Scientist: The target is a transcriptional regulator from Pseudomonadota, possibly a single domain of it: MQIKPIRTVADNEAALKRIEQLFDAEPNTLEGDELEVLLTLVSAFEDAHFPIEAPDPIAAIQFRMEQ

The starting nanobody, numbered sequentially along its chain, is: QVQLVESGGGLVQAGGSLRLSCAASGRTSSIRAVGWFRQAQGKEREFVATILFIISFTYYTNSVKGRFTISRDDATNTVYLQMNSLKPEDTAIYYCAADSSKSYYGFSSEEYYDYWGQGTQVTVSS

Predicted structure:
């Protein structure tokens, strides 16, 4: 089984389409294993995806305190 | 332990809309997915839709795709099923169900879900 990283929004969209195809996969099958891997990779991608212009909560608190 | 309570069912004319609610309480932080199932009189209970909590993903059975929308509000631990363009064949008892403990994924299967609500009746008149 070849593992491919998710680096871009397009990679993630392709992973989501594959998850939809595998939605009914049985556990302990090649398809079920692929589903589990894809869910893990998409979860990591979504967790790492921050708005660039969102303020850091700690930095925002520190700035307000220094005023 | 998780408790689920459905609400929002009722009688509506064909072409109308209803929004079902599934309020979760108890150890809700462990919920990984919430699904909606329905059972028409004399029929087997069938999958309608699911929303995953582990990723941003929703899935619908073909007969409701484009008409039903599943969503959640984490602040209130509530999952919604917005049902538009209702048809008489949508008449059923609707159940919400939650998973928190399985070692596998099977989101469209009843066996996957550990916790079930009591059901709410939806009746669509012609």
């Amino acid at each position: 089984m070849q593992i491919k990283p998710i680096r871009t929004v397009a990679d993630n969209e392709a992973a989501l389409k594959r998850i939809e195809q595998l939605f009914d996969a049985e556990p302990n099958t090649l398809e079920g294993d692929e589903l589990e891997v894809l869910l893990t990779l998409v979860s990591a991608f979504e967790d790492a995806h921050f708005p660039i212009e969102a303020p850091d909560p700690i930095a925002a608190i520190q700035f307000r305190m220094e005023q | 332990q998780v408790q689920l309570v459905e609400s929002g069912g009722g009688l509506v004319q064909a072409g109308g809309s209803l929004r079902l609610s599934c309020a979760a309480s108890g150890r809700t932080s462990s919920i990984r997915a919430v699904g909606w199932f329905r059972q028409a009189q004399g029929k087997e209970r069938e999958f309608v839709a699911t929303i995953l909590f582990i990723i941003s993903f929703t899935y619908y059975t073909n007969s409701v795709k484009g008409r039903f929308t599943i969503s959640r509000d984490d602040a209130t631990n509530t999952v919604y099923l917005q049902m538009n363009s209702l048809k008489p064949e949508d008449t059923a008892i609707y159940y919400c169900a939650a998973d928190s403990s399985k070692s596998y994924y099977g989101f469209s299967s009843e066996e996957y879900y550990d916790y079930w609500g009591q059901g709410t009746q939806v009746t669509v008149s012609s």

Colleague: All structures and binding effects here are computed estimates that no experiment has tested.

Scientist: What happens with Tyr59Arg in CDR2 together with Tyr104Ile in CDR3?

Colleague: Predicted binding is reduced. In the starting design, our template, Tyr59 rests against the target's Glu20 and Phe23, while Tyr104 only grazes Glu36. The mutant cannot be placed on the target with confidence, so its contacts offer no explanation.

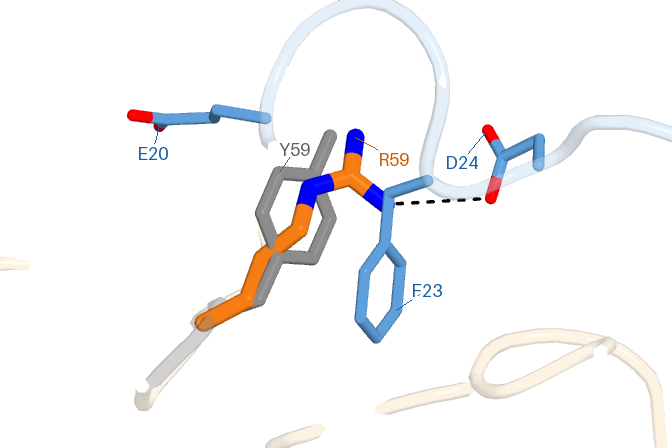
Tyr59Arg near the target's Glu20, Phe23 and Asp24, with the old side chain gray, the new one orange and target residues blue. Throughout, dashed lines are the polar contacts of just the one model drawn; the discussion ignores those that don't recur across predictions.

Scientist: And Tyr105Thr, in CDR3?

Colleague: Predicted binding is essentially unchanged. The tyrosine lies against the target's Glu36, whereas the smaller threonine meets Pro27 and Gly32, and the binder's Tyr104 picks up Leu39. The contacts seem to trade evenly, and the template stays.

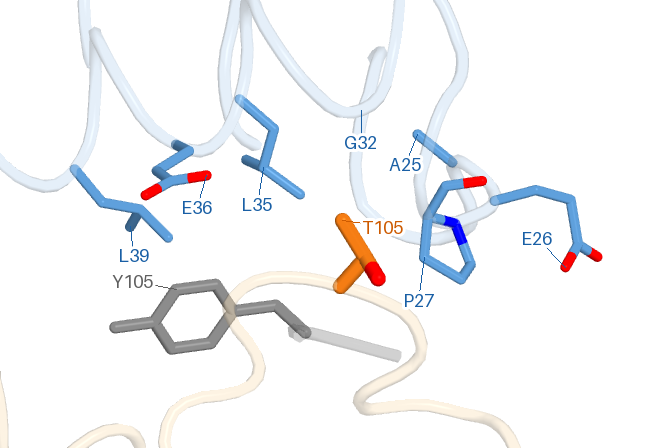
Tyr105Thr with the target's Pro27, Gly32 and Glu36.

Scientist: What does Tyr59Ile do on its own?

Colleague: It makes a poorer predicted binder. Isoleucine keeps the contact with the target's Phe23 but loses Glu20. The binder's Ile54, Tyr104 and Tyr105 gain contacts without making up the difference, which suggests that tyrosine's broad ring suits this spot better than a short, branched chain.

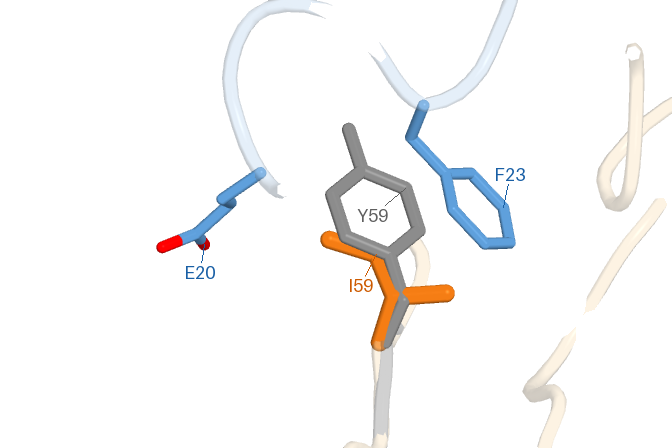
Tyr59Ile beside the target's Glu20 and Phe23.

Scientist: How about Ser56Arg in CDR2 with Ser109Arg in CDR3?

Colleague: Predicted binding is improved, and this becomes the template. Ser56 hydrogen bonds through its backbone to the target's Glu46. Arg56 keeps that bond, lays its long side chain against Glu46 and Phe50, and adds a hydrogen bond to the Phe50 backbone. Arg109 forms a salt bridge with the target's Glu26, where serine had no lasting contact. Meanwhile the binder's Tyr104 gains Leu39 and Tyr105 lets go of Glu36. Long, positive side chains plausibly suit this acidic surface, though the credit belongs to the pair.

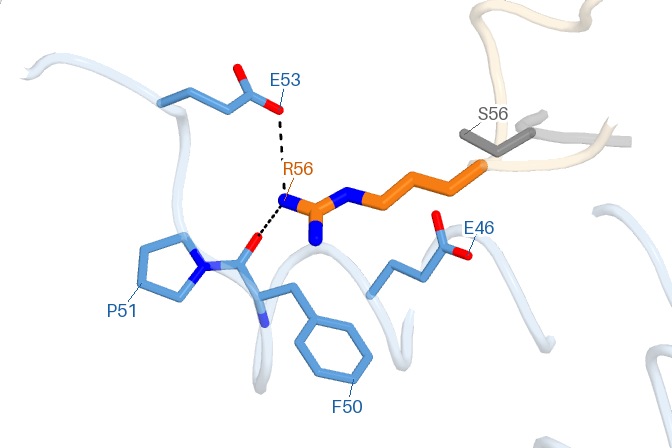
Ser56Arg with the target's Glu46, Phe50, Pro51 and Glu53.

Scientist: What comes of Phe107Trp, in CDR3?

Colleague: The mutant is a better predicted binder and takes over as the template. Phenylalanine touches the target's Phe23, while tryptophan spans both Phe23 and Leu39. Its larger ring system probably buries more of this hydrophobic patch between helices. The binder's Arg109 also gains a hydrogen bond to the backbone of Asp24.

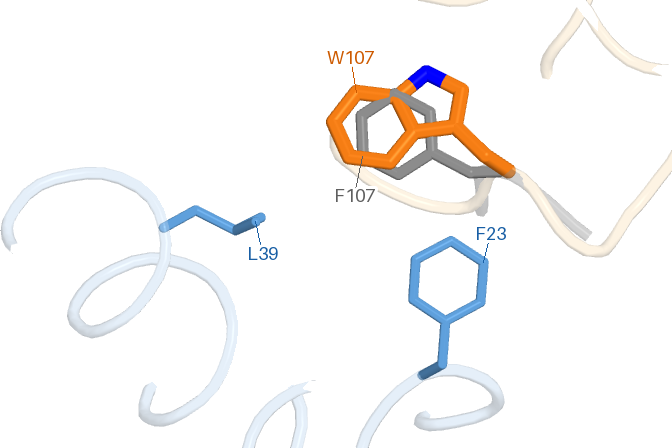
Phe107Trp with the target's Phe23 and Leu39.

Scientist: Suppose we combine Trp107Tyr and Ser108Thr.

Colleague: Predicted binding is reduced. Tyr107 still meets the target's Phe23 but no longer reaches Leu39. Thr108 does what serine does, touching Phe23 and hydrogen bonding to Asp24. The lost leucine contact is the likelier cause, in keeping with the phenylalanine result, although the threonine may contribute.

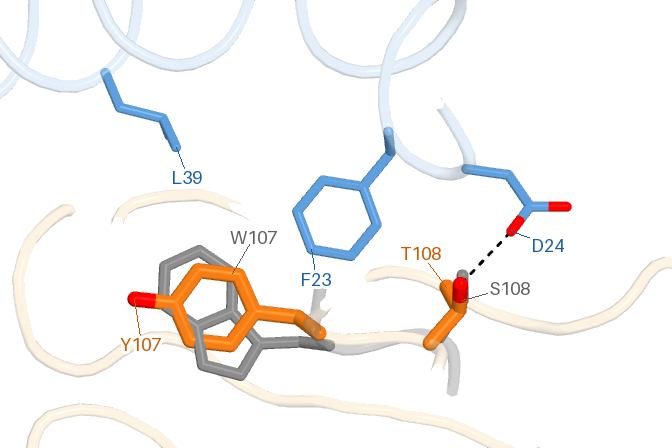
Trp107Tyr and Ser108Thr near the target's Phe23, Asp24 and Leu39.

Scientist: Does Tyr104Asn make a difference?

Colleague: Predicted binding stays about level, so the template is kept. Tyr104 has no persistent partner in the current template, and asparagine settles against the target's Glu36. Apparently the ring is dispensable, and a neutral side chain touching that glutamate adds little.

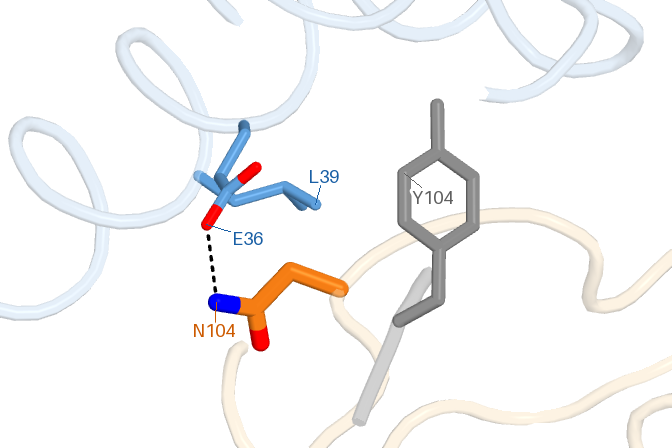
Tyr104Asn near the target's Glu36 and Leu39, with the old binder laid onto the new pose.

Scientist: What about Ile54Ser with Phe57Trp, both in CDR2?

Colleague: That is a much poorer predicted binder. Ser54 preserves the backbone hydrogen bond to the target's Ser43, and Trp57 touches Ile19, Glu20 and Phe23 just as phenylalanine does. The losses lie elsewhere: the binder's Leu52 leaves Phe23, and Arg109 loses its bond to the Asp24 backbone. A bulkier ring or a less hydrophobic position 54 might unsettle the loop, but the contacts don't tell us which.

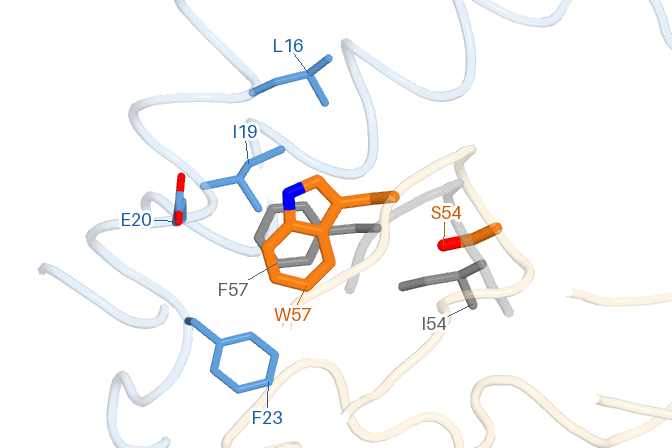
Ile54Ser and Phe57Trp with the target's Leu16, Ile19, Glu20 and Phe23.

Scientist: And Ile55Val alongside Tyr59Ile?

Colleague: Predicted binding is sharply reduced. Ile55, in CDR2, lies along a target helix, touching Leu39, Val42, Ser43 and Glu46. Valine, a carbon shorter, keeps only Val42 and Ser43. In this template Tyr59 covers Glu20, Phe23 and Asp24 and hydrogen bonds to Asp24, while isoleucine retains just Phe23. The binder's Tyr112 gains Pro27, but Arg109 loses its Asp24 backbone bond. Tyr59Ile is unfavorable alone in the starting design, so the valine's share is uncertain.

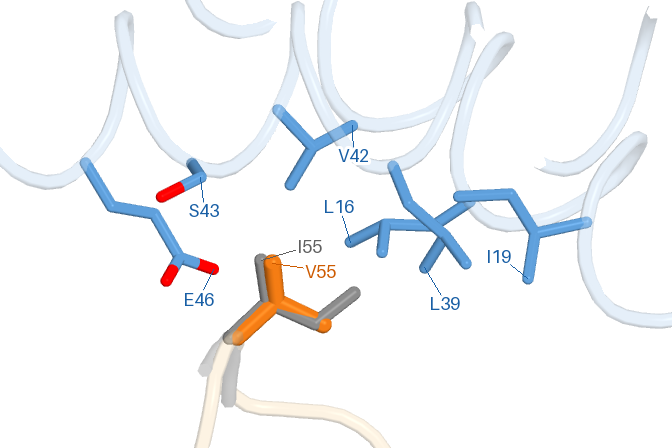
Ile55Val with the target's Leu39, Val42, Ser43 and Glu46.

Scientist: How does Tyr59Arg fare by itself?

Colleague: It gives a far poorer predicted binder. Arginine touches the target's Glu20 and Phe23 and hydrogen bonds to the Glu20 backbone, but it forms no salt bridge. Both Tyr59 and Arg109 hydrogen bond to Asp24 in the template, and both bonds disappear. Even between acidic residues, a positive charge seems no substitute for a well-placed ring and hydroxyl.

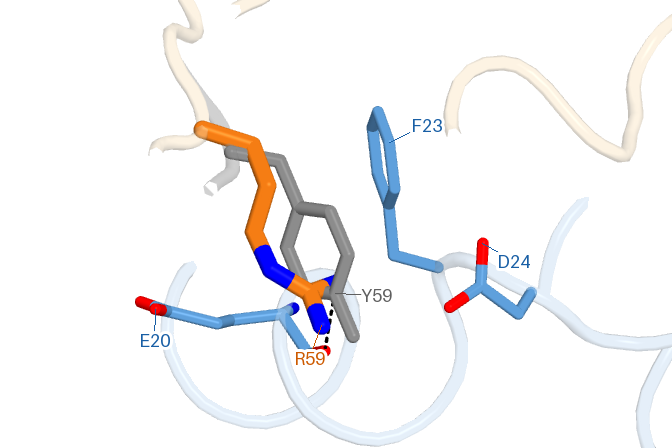
Tyr59Arg beside the target's Glu20, Phe23 and Asp24.

Scientist: What follows from Arg56Lys with Tyr105Arg?

Colleague: Predicted binding is reduced. Lys56 keeps the backbone bond and side-chain contact with the target's Glu46 but loses Phe50, perhaps because it lacks arginine's flat guanidinium group to lay against a ring. Arg105 merely swaps tyrosine's faint contact with Glu36 for a faint one with Leu39. Either change could carry the cost.

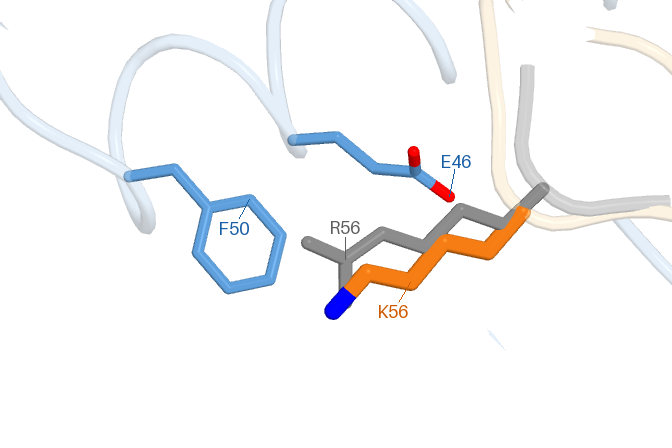
Arg56Lys with the target's Glu46 and Phe50.

Scientist: Take Leu52Ala in CDR2 with Tyr59Phe.

Colleague: Here predicted binding is greatly reduced. Leu52 touches the target's Phe23, and alanine falls short of it. Phe59 holds on to Glu20 and Phe23, but without a hydroxyl it cannot hydrogen bond to Asp24. The binder's Phe47 now meets Phe23, while Trp107 loses Leu39. Both changes remove an interaction, so the hydroxyl's worth can't be read from this pair.

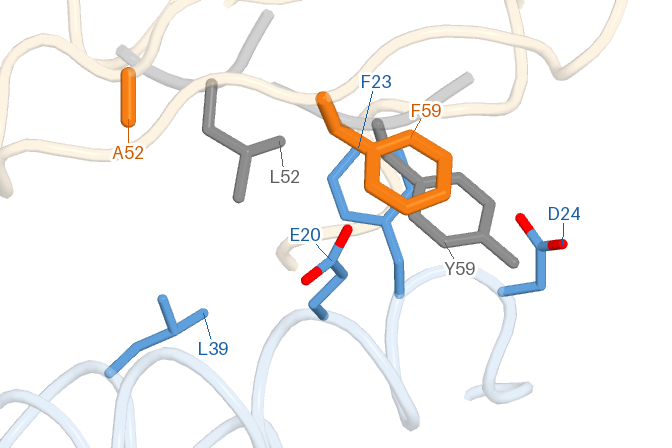
Leu52Ala and Tyr59Phe near the target's Glu20, Phe23, Asp24 and Leu39.

Scientist: And Tyr59Leu with Arg109Tyr?

Colleague: This mutant is a much poorer predicted binder. Leu59 touches the target's Glu20 and Phe23 but gives up Asp24. Arg109 hydrogen bonds to the backbone of Asp24 and Ala25 and leans on Glu26, whereas Tyr109 simply rests against Asp24. Together the changes strip several polar links from this target loop, which probably explains the drop.

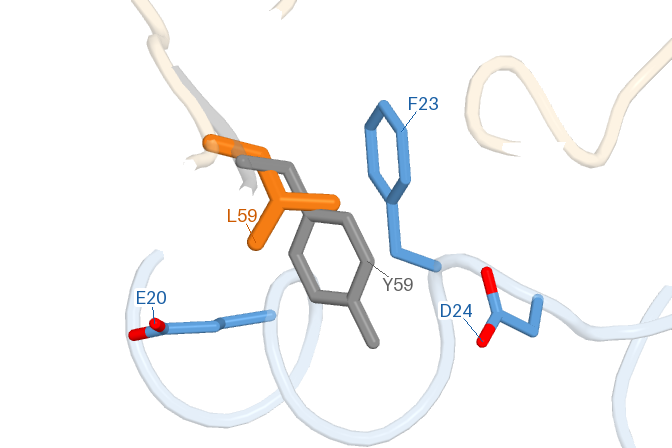
Tyr59Leu with the target's Glu20, Phe23 and Asp24.

Scientist: What is the effect of Thr50Phe in the binder's CDR2?

Colleague: Predicted binding is reduced. Threonine and phenylalanine both touch the target's Phe23, but with the larger residue the binder shifts on the target. Its Leu52 and Phe57 come away from Phe23, and Arg109 loses the Asp24 backbone bond. The space around Phe23 appears already well filled, so an extra ring may displace its neighbors.

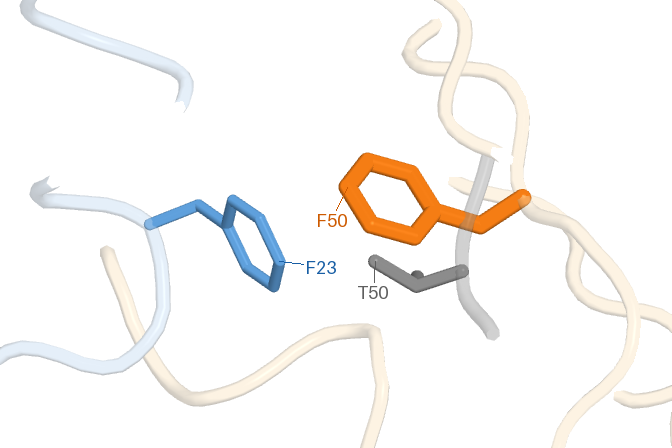
Thr50Phe beside the target's Phe23.

Scientist: What about Tyr104Arg together with Tyr105Leu?

Colleague: The pair makes a better predicted binder, which becomes the template. Where Tyr104 has no dependable contact, Arg104 lies against the target's Glu36 and forms a salt bridge with it. Tyr105 only brushes Glu36, while Leu105 nestles among Pro27, Gly32, Leu35 and Glu36. Asn104 and Thr105 each reach part of this area without a gain, so the added charge pairing and fuller hydrophobic fit may matter, though neither change is tested alone.

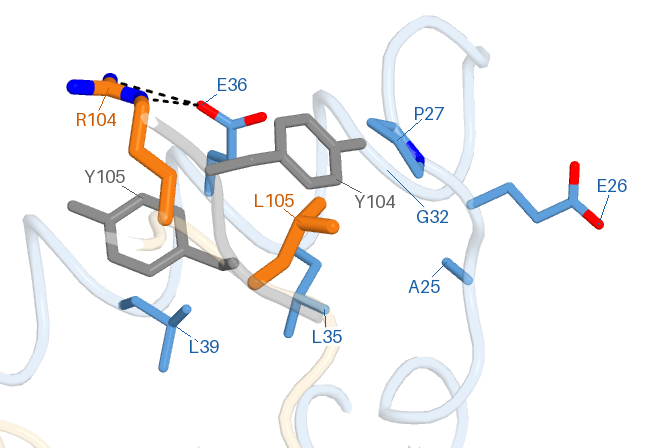
Tyr104Arg and Tyr105Leu with the target's Pro27, Gly32, Leu35 and Glu36.

Scientist: How does Ser103Ala, in CDR3, turn out?

Colleague: Predicted binding is practically unchanged, and the template stands. Neither serine nor alanine engages the target consistently, so the hydroxyl seems unimportant. A backbone hydrogen bond from the binder's Ile54 to Ser43 appears, with no evident benefit.

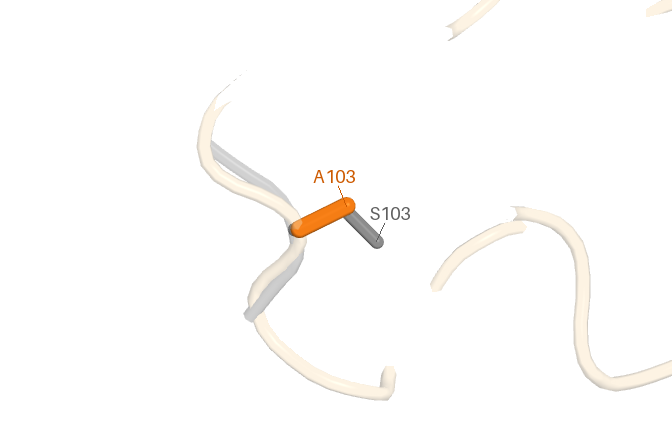
Ser103Ala, with no target residue close enough to be drawn.

Scientist: And Ser30Gly, in CDR1?

Colleague: It leaves predicted binding much as it is, and the change is not carried forward. Neither residue holds a contact with the target, and whatever flexibility glycine adds seems to be tolerated.

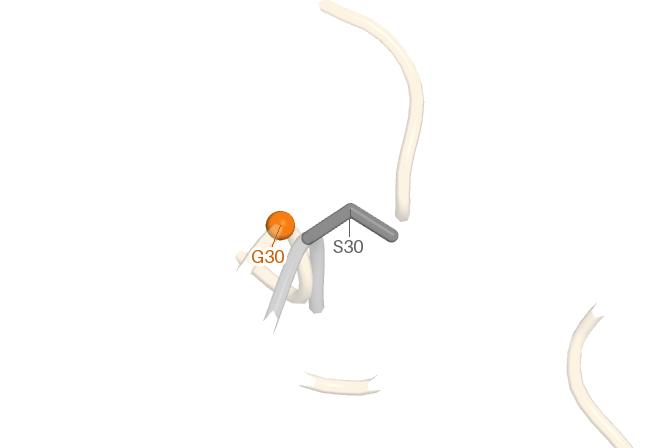
Ser30Gly, with no target residue near enough to show.

Scientist: What does Phe57Glu do?

Colleague: Predicted binding is strongly reduced. The phenylalanine sits against the target's Ile19, Glu20 and Phe23. Glutamate abandons these, touches Leu16 and brings its negative charge close to Glu46. The binder's Ile54 gains the backbone bond to Ser43, but Ile55 loses Glu46, Tyr59 loses its Asp24 hydrogen bond, and Arg104 no longer lies against Glu36. Lost hydrophobic contact and charge repulsion probably both contribute.

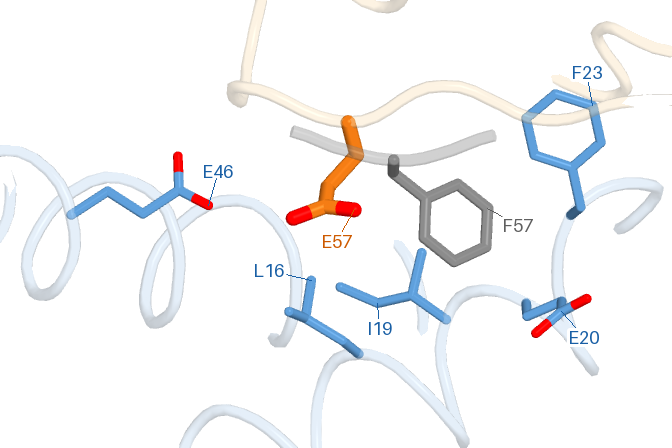
Phe57Glu with the target's Leu16, Ile19, Glu20, Phe23 and Glu46.

Scientist: Which design comes out best overall?

Colleague: The template carrying Ser56Arg, Tyr104Arg, Tyr105Leu, Phe107Trp and Ser109Arg. It is a far better predicted binder than the start, and its interface is modeled with confidence. Its sequence is: QVQLVESGGGLVQAGGSLRLSCAASGRTSSIRAVGWFRQAQGKEREFVATILFIIRFTYYTNSVKGRFTISRDDATNTVYLQMNSLKPEDTAIYYCAADSSKSRLGWSREEYYDYWGQGTQVTVSS

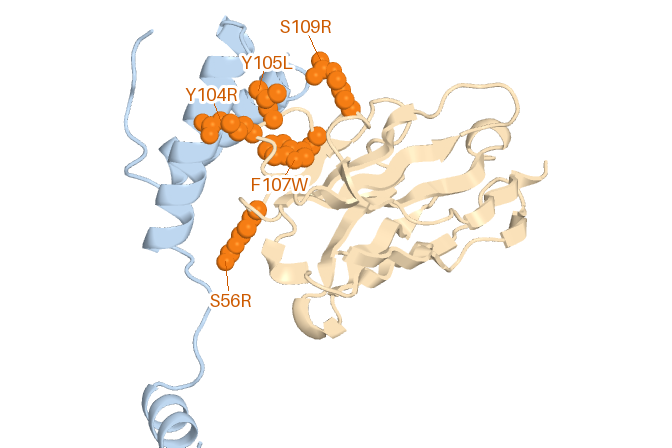
The whole final complex, with the target pale blue, the binder pale orange and side chains that differ from the start as orange spheres.

Scientist: So what does this target want from a binder?

Colleague: The predictions favor a snug, largely hydrophobic center built by CDR2 and CDR3. The target's Phe23 is surrounded by the binder's small Thr50 and Ser108, aliphatic Leu52, and aromatic Phe57, Tyr59 and Trp107. Tryptophan at 107 also reaches Leu39, and Ile55 continues along that helix. Position 59 is best left as tyrosine, offering both a ring and a hydroxyl for Asp24, while leucine at 105 fits the patch around Pro27 and Leu35.

Around that center, the predictions favor long, positive side chains with specific target partners: Arg56 at Glu46 and Phe50, Arg104 at Glu36, Arg109 at the backbone of Asp24 and Ala25, and the framework's Lys65 at Glu20. The evidence for those arginines and for Leu105 comes from paired changes.

They disfavor a bulky ring at binder position 50, a negative charge at 57, a smaller ring at 107, and arginine or an aliphatic residue at 59. Shortening Leu52 or Ile55 also looks risky, though each is seen only alongside a change at 59.